Engineer: A target glutamate, lying against a phenylalanine and a histidine of my antibody Fv, marks this site on a CopG-like ribbon-helix-helix domain-containing protein from Cyanophyceae.

The target sequence: MKRLAGYLPDPVFEYLEKWAEEENRSLSSLVGFVLERAVRERQKERGETMPSKSEPLPDYKNLAQVVMHHLSKLVDSGKFPNGRLKELMSGAAPTEVEVLRIALICGLTEEYVSSLPLNGGSNAKSTSRTK

The starting Fv: VH: QVQLVQSGAEVKKPGASVKVSCKASGYTFTNYFMHWVRQAPGQGLEWMGRIKVAQGVTKYAPRLQDRVTMTRDTSTSTVYMELSSLRSEDTAVYYCARFFSPKNIYWGQGTTVTVSS VL: DVVMTQSPLSLPVTLGQPASISCKSSQSLLDSDDDTFLNWFQQRPGQSPRRLIYWISKLDSGVPDRFSGSGSGTDFTLKISRVEAEDVGVYYCMQAESSLPTFGQGTRLEIK

A model of the two together, with the target as the first chain:
């Protein structure tokens, strides 16, 4: 993956910030998604083979699904001690640093990640929360 | 606008407990952690602990974990810090704060707790 | 526990001159993709602390660009290129890479 940088008119930048917030995405994740779509559309117009396909982020039901869906990225980051990702997939509560790192690595906002339920029907320590 | 408004100053005797409140407004309360930091007169900052508001899960500084309790009430958007078995060295200004987020940093105005005989 | 050690603890500076504050951690902090959780706070007299810098070198919103942060591993530095009267106060580094956040002792910046 390669880094891209540039300048945007303030109204465009502010609109992208609002759009990213509405979709629970980081600004950089949204910009990457939009640019990939624009490139794909141009390739279609020219009859070229599309090299890859970006996808919208799924609606996650809990933190464990985020960790499972992005597991290879999270492992490859080196930011999680051995066995920690397994604990998180089992419903353990994240630390604030872990929330921020998961958000950064997975292209999500910290607010979205922090708000996710922890007990997706797993063997979490707290098995009875409501009802 | 985001605000963290703390309860008023307290004067306590040694051995008592104090419960400081921190009412949050201007944001979705359950989306964030809340931290407590204290500062004794003329001293530096000491992290006391934090609470993950959505689930109420806490972590405390080891020096304080036998005496500190942090709770929250999501219906009033309020976090509480209770410190028991007060000593004179607990005399300090107590702050609630959100301060790890890259884009969101806020401190309460501080609550002075004085422990004297 | 990760111990954060600041130097100097007292820093008298002439207006308009540069200032530099060192912060050393007892353990190496992870440094990857500019997301190392090393922060700098300023506390002006009689006020709550204010974050100046996050992730070693990123300026917080509304912080003047005369402030800068740098470092890696165990050694971190806050610099003020030209000290102004409003910069009087105590400066703290803080790490959050470990599960137990810790502050440095503070550096009191005063105008000579």
């Amino acid at each position: 993956m390669k880094r891209l940088a540039g300048y945007l008119p303030d109204p465009v930048f502010e609109y992208l910030e609002k759009w990213a917030e509405e979709e629970n995405r980081s600004l950089s994740s949204l910009v990457g998604f939009v640019l990939e779509r624009a490139v794909r559309e141009r390739q279609k117009e020219r009859g070229e083979t599309m090299p890859s396909k970006s996808e919208p982020l799924p609606d996650y039901k809990n933190l464990a699904q985020v960790v499972m869906h992005h597991l290879s990225k999270l492992v490859d980051s080196g930011k999680f001690p051995n066995g920690r990702l397994k604990e998180l997939m089992s419903g353990a509560a994240p630390t604030e640093v872990e929330v921020l790192r998961i958000a950064l690595i997975c292209g999500l906002t910290e607010e979205y990640v922090s708000s996710l339920p922890l007990n997706g029907g797993s063997n979490a320590k707290s098995t009875s929360r409501t009802k | 606008q985001v605000q963290l408004v703390q309860s008023g100053a307290e004067v306590k005797k040694p051995g008592a407990s104090v419960k400081v409140s921190c009412k949050a407004s201007g944001y979705t309360f359950t989306n964030y952690f809340m931290h407590w930091v204290r500062q004794a007169p003329g001293q530096g900052l000491e992290w006391m602990g934090r609470i993950k508001v959505a689930q109420g899960v806490t972590k405390y500084a080891p020096r304080l974990q036998d005496r500190v309790t942090m709770t929250r009430d999501t219906s009033t958007s309020t976090v509480y810090m209770e410190l028991s078995s007060l000593r004179s060295e607990d005399t300090a200004v107590y702050y609630c704060a959100r301060f790890f987020s890259p884009k969101n940093i806020y401190w309460g105005q501080g609550t002075t707790v004085t422990v004297s005989s | 526990d990760v111990v954060m050690t600041q130097s100097p603890l007292s820093l008298p500076v002439t207006l308009g001159q540069p200032a530099s504050i060192s912060c050393k951690s007892s353990q190496s902090l992870l440094d990857s993709d500019d997301d190392t959780f090393l922060n700098w706070f300023q506390q002006r007299p009689g006020q709550s602390p204010r974050r100046l810098i996050y992730w070693i070198s990123k300026l917080d919103s509304g912080v003047p660009d005369r402030f800068s942060g740098s470092g890696s591993g165990t050694d971190f530095t806050l610099k003020i290129s030209r000290v102004e009267a409003e910069d009087v106060g105590v400066y703290y580094c803080m790490q959050a890479e470990s599960s137990l956040p810790t502050f440095g002792q503070g550096t009191r910046l005063e105008i000579k």

Analyst: That glutamate is E96, with residues numbered sequentially along each chain rather than by an antibody scheme. All structures and binding outcomes here are computed, not measured.

Engineer: Would you expect heavy-chain F33I to loosen the antibody's hold?

Analyst: Yes, the predicted hold loosens greatly. The ring rests against target T95, E96 and V99, a patch that branched isoleucine may cover poorly. The variant has no reliable pose to check.

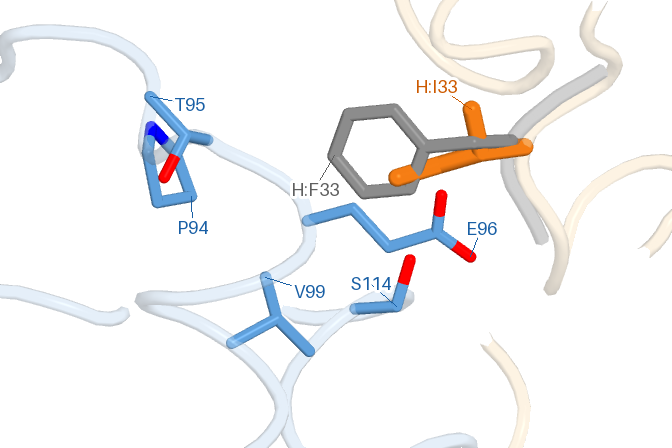
Heavy-chain F33I is overlaid on the parent's pose, with the old side chain gray, the new one orange and target residues, including T95, E96 and V99, blue. These views use one predicted model apiece and draw its polar contacts as dashes; only those that persist from model to model count as bonds in the text.

Engineer: Which direction does binding move with heavy-chain Y32K?

Analyst: Sharply downward, in the prediction. Tyrosine both hydrogen-bonds to target E111 and lies against it. Lysine offers a complementary charge but yields no dependable pose, suggesting that charge cannot replace that fit.

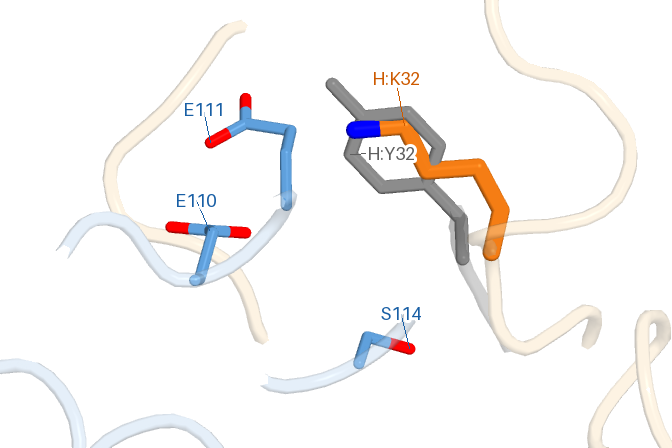
Heavy-chain Y32K is laid onto the parent's pose beside target E110, E111 and S114.

Engineer: Would ordering heavy-chain F33L give me a better binder?

Analyst: No, a far worse one is predicted. Like isoleucine, leucine leaves the pose uncertain, so the patch at target T95, E96 and V99 probably needs a broad, flat ring.

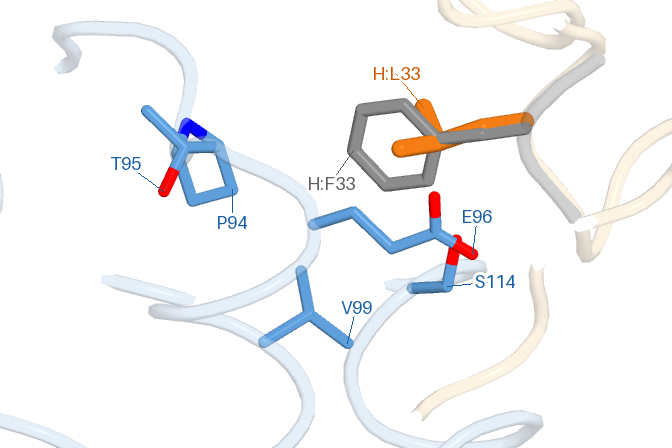
Heavy-chain F33L is laid onto the parent's pose near target T95, E96 and V99.

Engineer: Is the interaction likely to be reinforced by light-chain S99D?

Analyst: Yes, greatly reinforced by prediction, and this design becomes the parent. The CDR-L3 serine has no stable contact, whereas aspartate sits against target T95. Light-chain D35 also gains a salt bridge to target R101, so part of the benefit may be indirect.

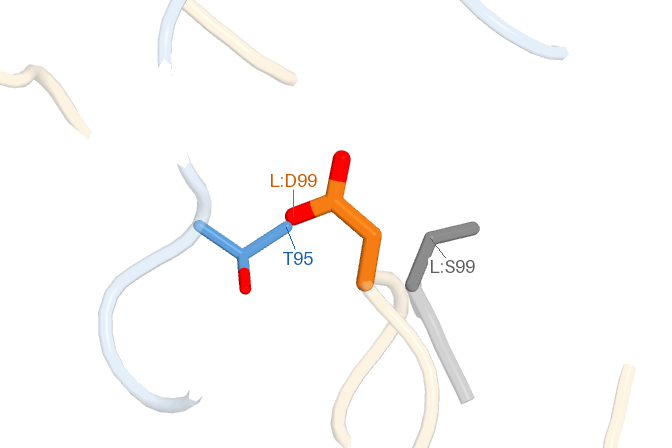
Light-chain S99D appears beside target T95, with the old binder laid onto the new pose.

Engineer: Is heavy-chain P102L likely to hurt the interaction?

Analyst: No, it is expected to stay about the same, so the parent stands. The CDR-H3 proline only grazes target E110. Leucine reaches target L100 and L104 and makes a backbone hydrogen bond to E110, yet these added contacts bring no clear gain.

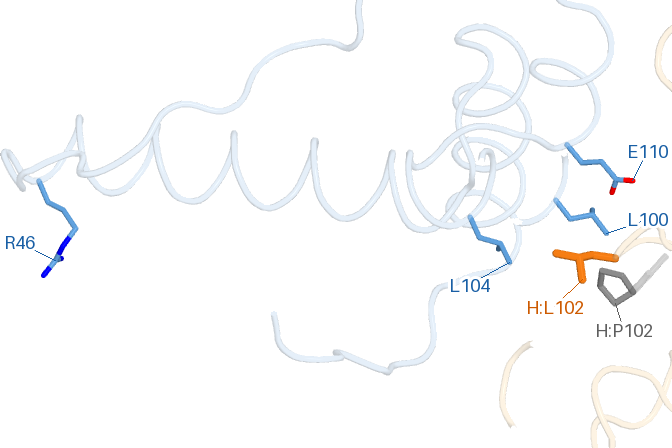
Heavy-chain P102L is shown with target L100, L104 and E110.

Engineer: Would you expect light-chain D35T/Y54N to loosen the hold?

Analyst: Yes, the modelled hold loosens. In CDR-L1, aspartate forms salt bridges with target K79 and R101, while neutral threonine only hydrogen-bonds to K79. The pose shifts, and heavy-chain K103 loses its bridge to target E111. Light-chain framework position 54 has no lasting contact either way. Lost charge is a plausible cause, but the mutations' effects cannot be separated.

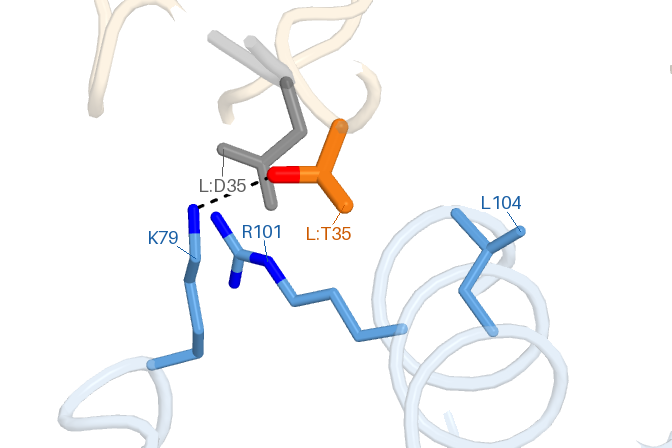
Light-chain D35T is shown with target K79, R101 and L104.

Engineer: Which way does binding move with light-chain F37I?

Analyst: Nowhere much; the prediction stays flat. This CDR-L1 ring lies against target V97, L100 and R101. Isoleucine only brushes the first two in a shifted pose, so the ring seems dispensable.

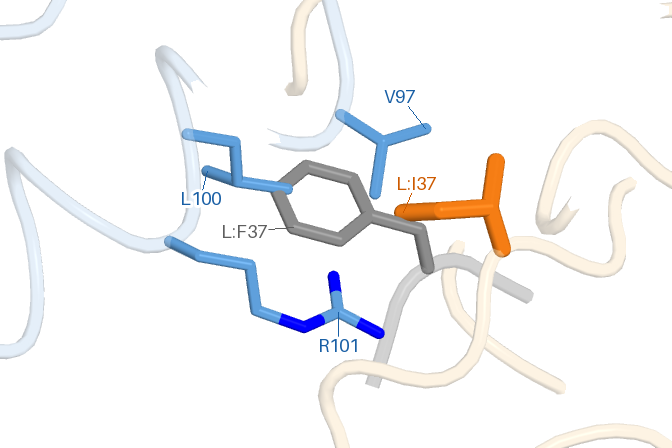
Light-chain F37I appears beside target V97, L100 and R101.

Engineer: Would ordering light-chain F37V improve on the parent?

Analyst: No, expect an equivalent binder. Valine only skims the ring's target partners, but heavy-chain P102 now meets target E110 and light-chain W55 meets target L100, which may compensate.

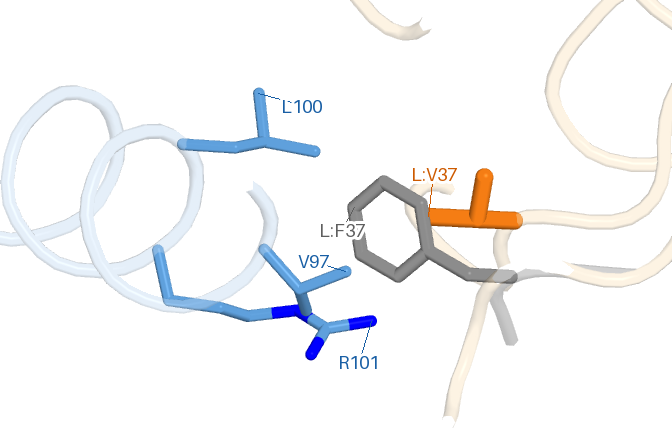
Light-chain F37V is shown near target V97, L100 and R101.

Engineer: Is heavy-chain F33I likely to reinforce the interaction in the current parent?

Analyst: No, it is predicted to undermine it badly. Without the ring against target T95, E96 and V99, there is again no trustworthy pose, even with light-chain D99 present.

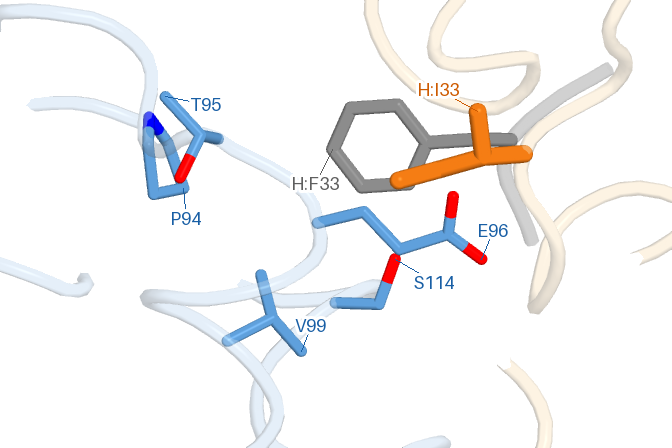
Heavy-chain F33I is overlaid on this parent's pose by target T95, E96 and V99.

Engineer: Is heavy-chain F99S likely to hurt?

Analyst: No, it is predicted to help, and this design is the new parent. The CDR-H3 phenylalanine hardly reaches target E96, while serine hydrogen-bonds to it in a shifted pose. A small hydroxyl group plausibly suits that carboxylate better than a bulky ring.

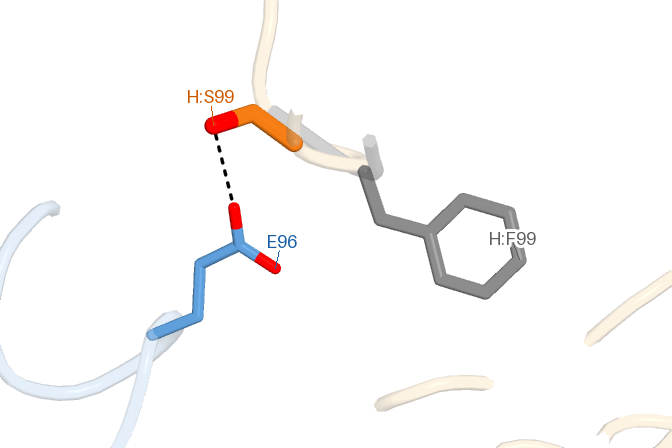
Heavy-chain F99S is shown beside target E96.

Engineer: Would you expect heavy-chain P102F to loosen the hold?

Analyst: No, the computed hold is essentially unchanged. Proline here rests on target L100, whereas phenylalanine contacts target E96, V99, E110 and S114. Heavy-chain S101 gains a backbone hydrogen bond to target E96 but loses its bond to E110, and heavy-chain S99 lets go of E96. These exchanges may cancel.

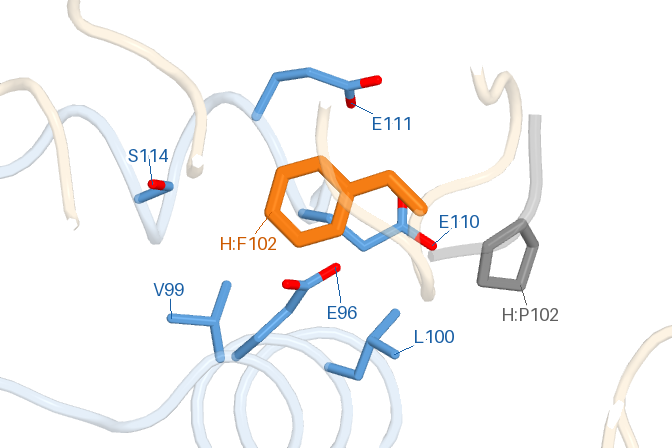
Heavy-chain P102F appears among target E96, V99, E110 and S114, with the old binder laid onto the new pose.

Engineer: Which direction does binding move with heavy-chain A54Q/F100L?

Analyst: Upward, by prediction, so both mutations join the parent. In CDR-H2, alanine grazes target S114, while the longer glutamine lies against S115 and hydrogen-bonds to its backbone. In CDR-H3, leucine keeps phenylalanine's backbone bond to target E96 and adds packing against E110, E111 and S114. The pose shifts too, and neither mutation can take sole credit.

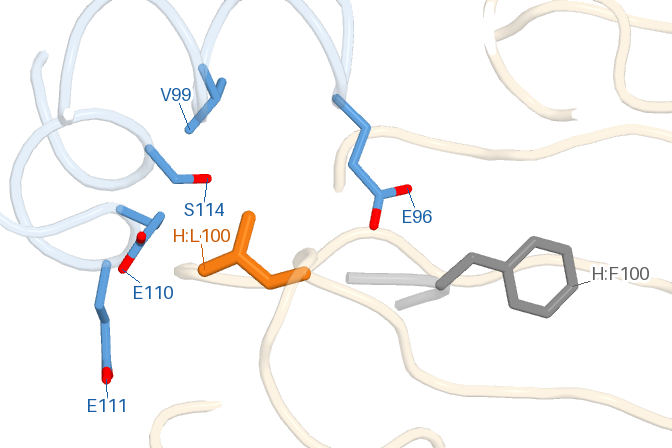
Heavy-chain F100L appears among target E96, E110, E111 and S114, with the old binder laid onto the new pose.

Engineer: Would ordering heavy-chain P102F on this parent give me a better binder?

Analyst: No, a comparable one is predicted. Proline's contact with target E110 gives way to packing and a backbone hydrogen bond at E96. As the pose moves, heavy-chain K103 bridges to target E110, but heavy-chain N31 and Y32 lose some contact with target E111, apparently another even trade.

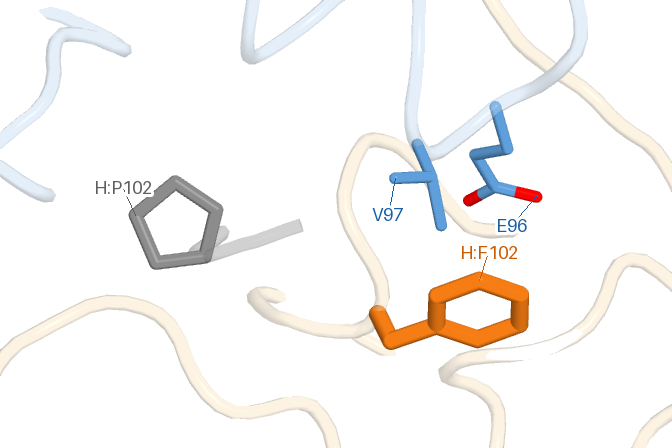
Heavy-chain P102F appears by target E96 and V97, with the old binder laid onto the new pose.

Engineer: Is the interaction likely to be reinforced by heavy-chain N104Y?

Analyst: No, the modelled interaction is severely undermined. Neither residue steadily touches the target, so direct contacts don't explain it. The larger ring may disturb CDR-H3: the pose shifts, heavy-chain Q55 and S101 lose hydrogen bonds to target L116 and E96 respectively, and light-chain W55 leaves target L100.

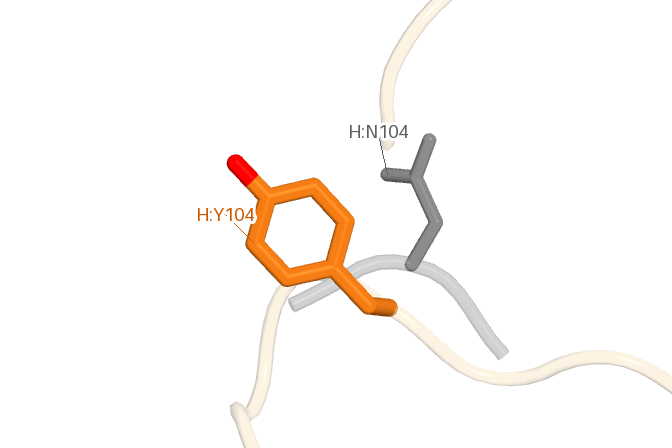
Heavy-chain N104Y is shown with no target residue close enough to draw.

Engineer: Is heavy-chain Y32A likely to hurt the interaction?

Analyst: Yes, the predicted damage is large. Alanine gives up the hydrogen bond and packing at target E111 and merely brushes S114. In the shifted pose, heavy-chain N31 also loses its bond to target E111. Together with the lysine result, this suggests that tyrosine anchors CDR-H1.

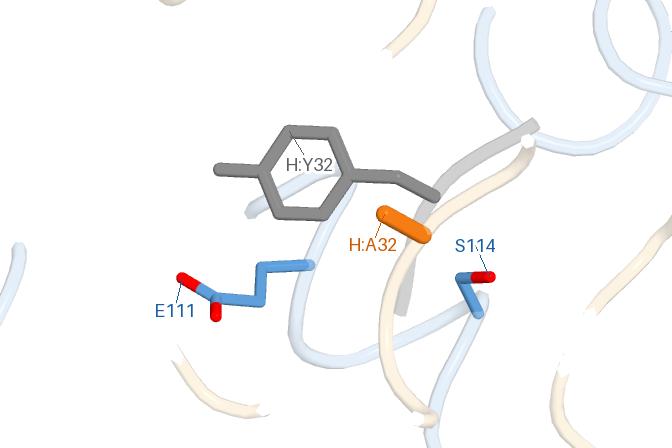
Heavy-chain Y32A is shown with target E111 and S114.

Engineer: Would you expect light-chain S57E to loosen the hold?

Analyst: No, the predicted hold is much the same. Although the pose moves, this CDR-L2 position makes no persistent contact before or after, so the new charge probably lacks a target partner.

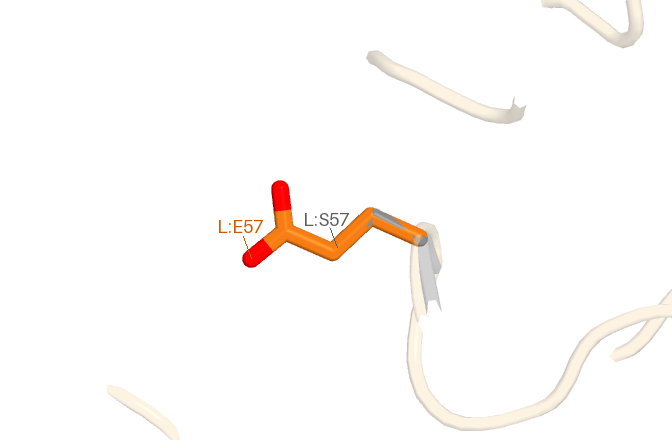
Light-chain S57E is shown with the old binder laid onto the new pose and no target residue near enough to draw.

Engineer: Which way does binding move with light-chain E97F?

Analyst: It stays about flat in the prediction. The CDR-L3 glutamate's salt bridge to target R101 disappears, and phenylalanine only skims target V97. Light-chain D35 also pairs with that arginine, and heavy-chain S101 gains packing against target E96, either of which may cushion the loss.

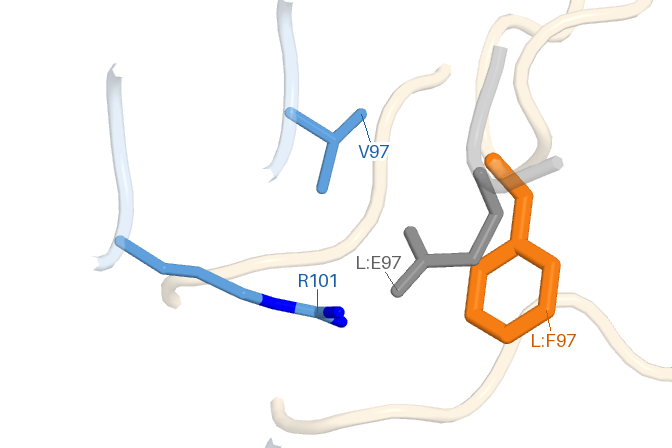
Light-chain E97F is shown beside target V97 and R101.

Engineer: Which design is best overall?

Analyst: The one carrying light-chain S99D and heavy-chain A54Q/F99S/F100L. It is predicted to bind far better than the start, with a confidently modelled interface.

Its sequence: VH: QVQLVQSGAEVKKPGASVKVSCKASGYTFTNYFMHWVRQAPGQGLEWMGRIKVQQGVTKYAPRLQDRVTMTRDTSTSTVYMELSSLRSEDTAVYYCARSLSPKNIYWGQGTTVTVSS VL: DVVMTQSPLSLPVTLGQPASISCKSSQSLLDSDDDTFLNWFQQRPGQSPRRLIYWISKLDSGVPDRFSGSGSGTDFTLKISRVEAEDVGVYYCMQAESDLPTFGQGTRLEIK

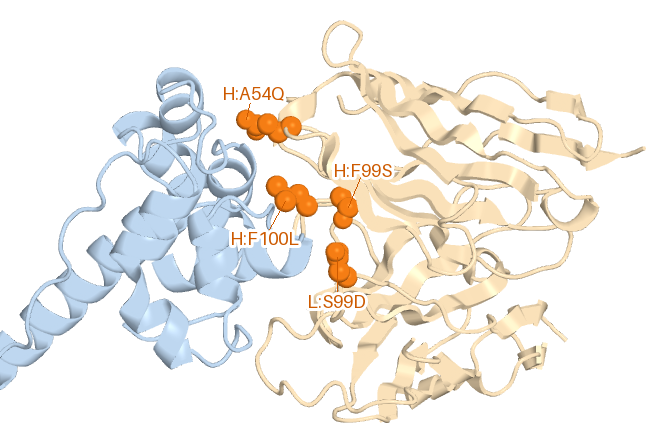
The final complex shows the target in pale blue and the binder in pale orange, with side chains that differ from the start as orange spheres.

Engineer: What does this target want from a binder?

Analyst: The predictions favor aromatic anchors on the heavy chain: F33 against target T95, E96 and V99, and Y32 against target E111. They also favor hydrogen bonds around target E96, supplied by heavy-chain H35, a small polar S99 and the CDR-H3 backbone. Heavy-chain Q54 and L100 are favored as a pair, placing an amide at target S115 and an aliphatic side chain along the E110 to S114 stretch of helix.

On the light chain, they favor D99 beside target T95, and probably an acidic residue at position 35 facing target K79 and R101. Light-chain positions 37, 57 and 97 and heavy-chain position 102 tolerate the replacements tried, without gain. The predictions argue against trading heavy-chain F33 for an aliphatic residue, replacing heavy-chain Y32 with lysine or alanine, or putting tyrosine at heavy-chain position 104, even though that position makes no steady contact with the target.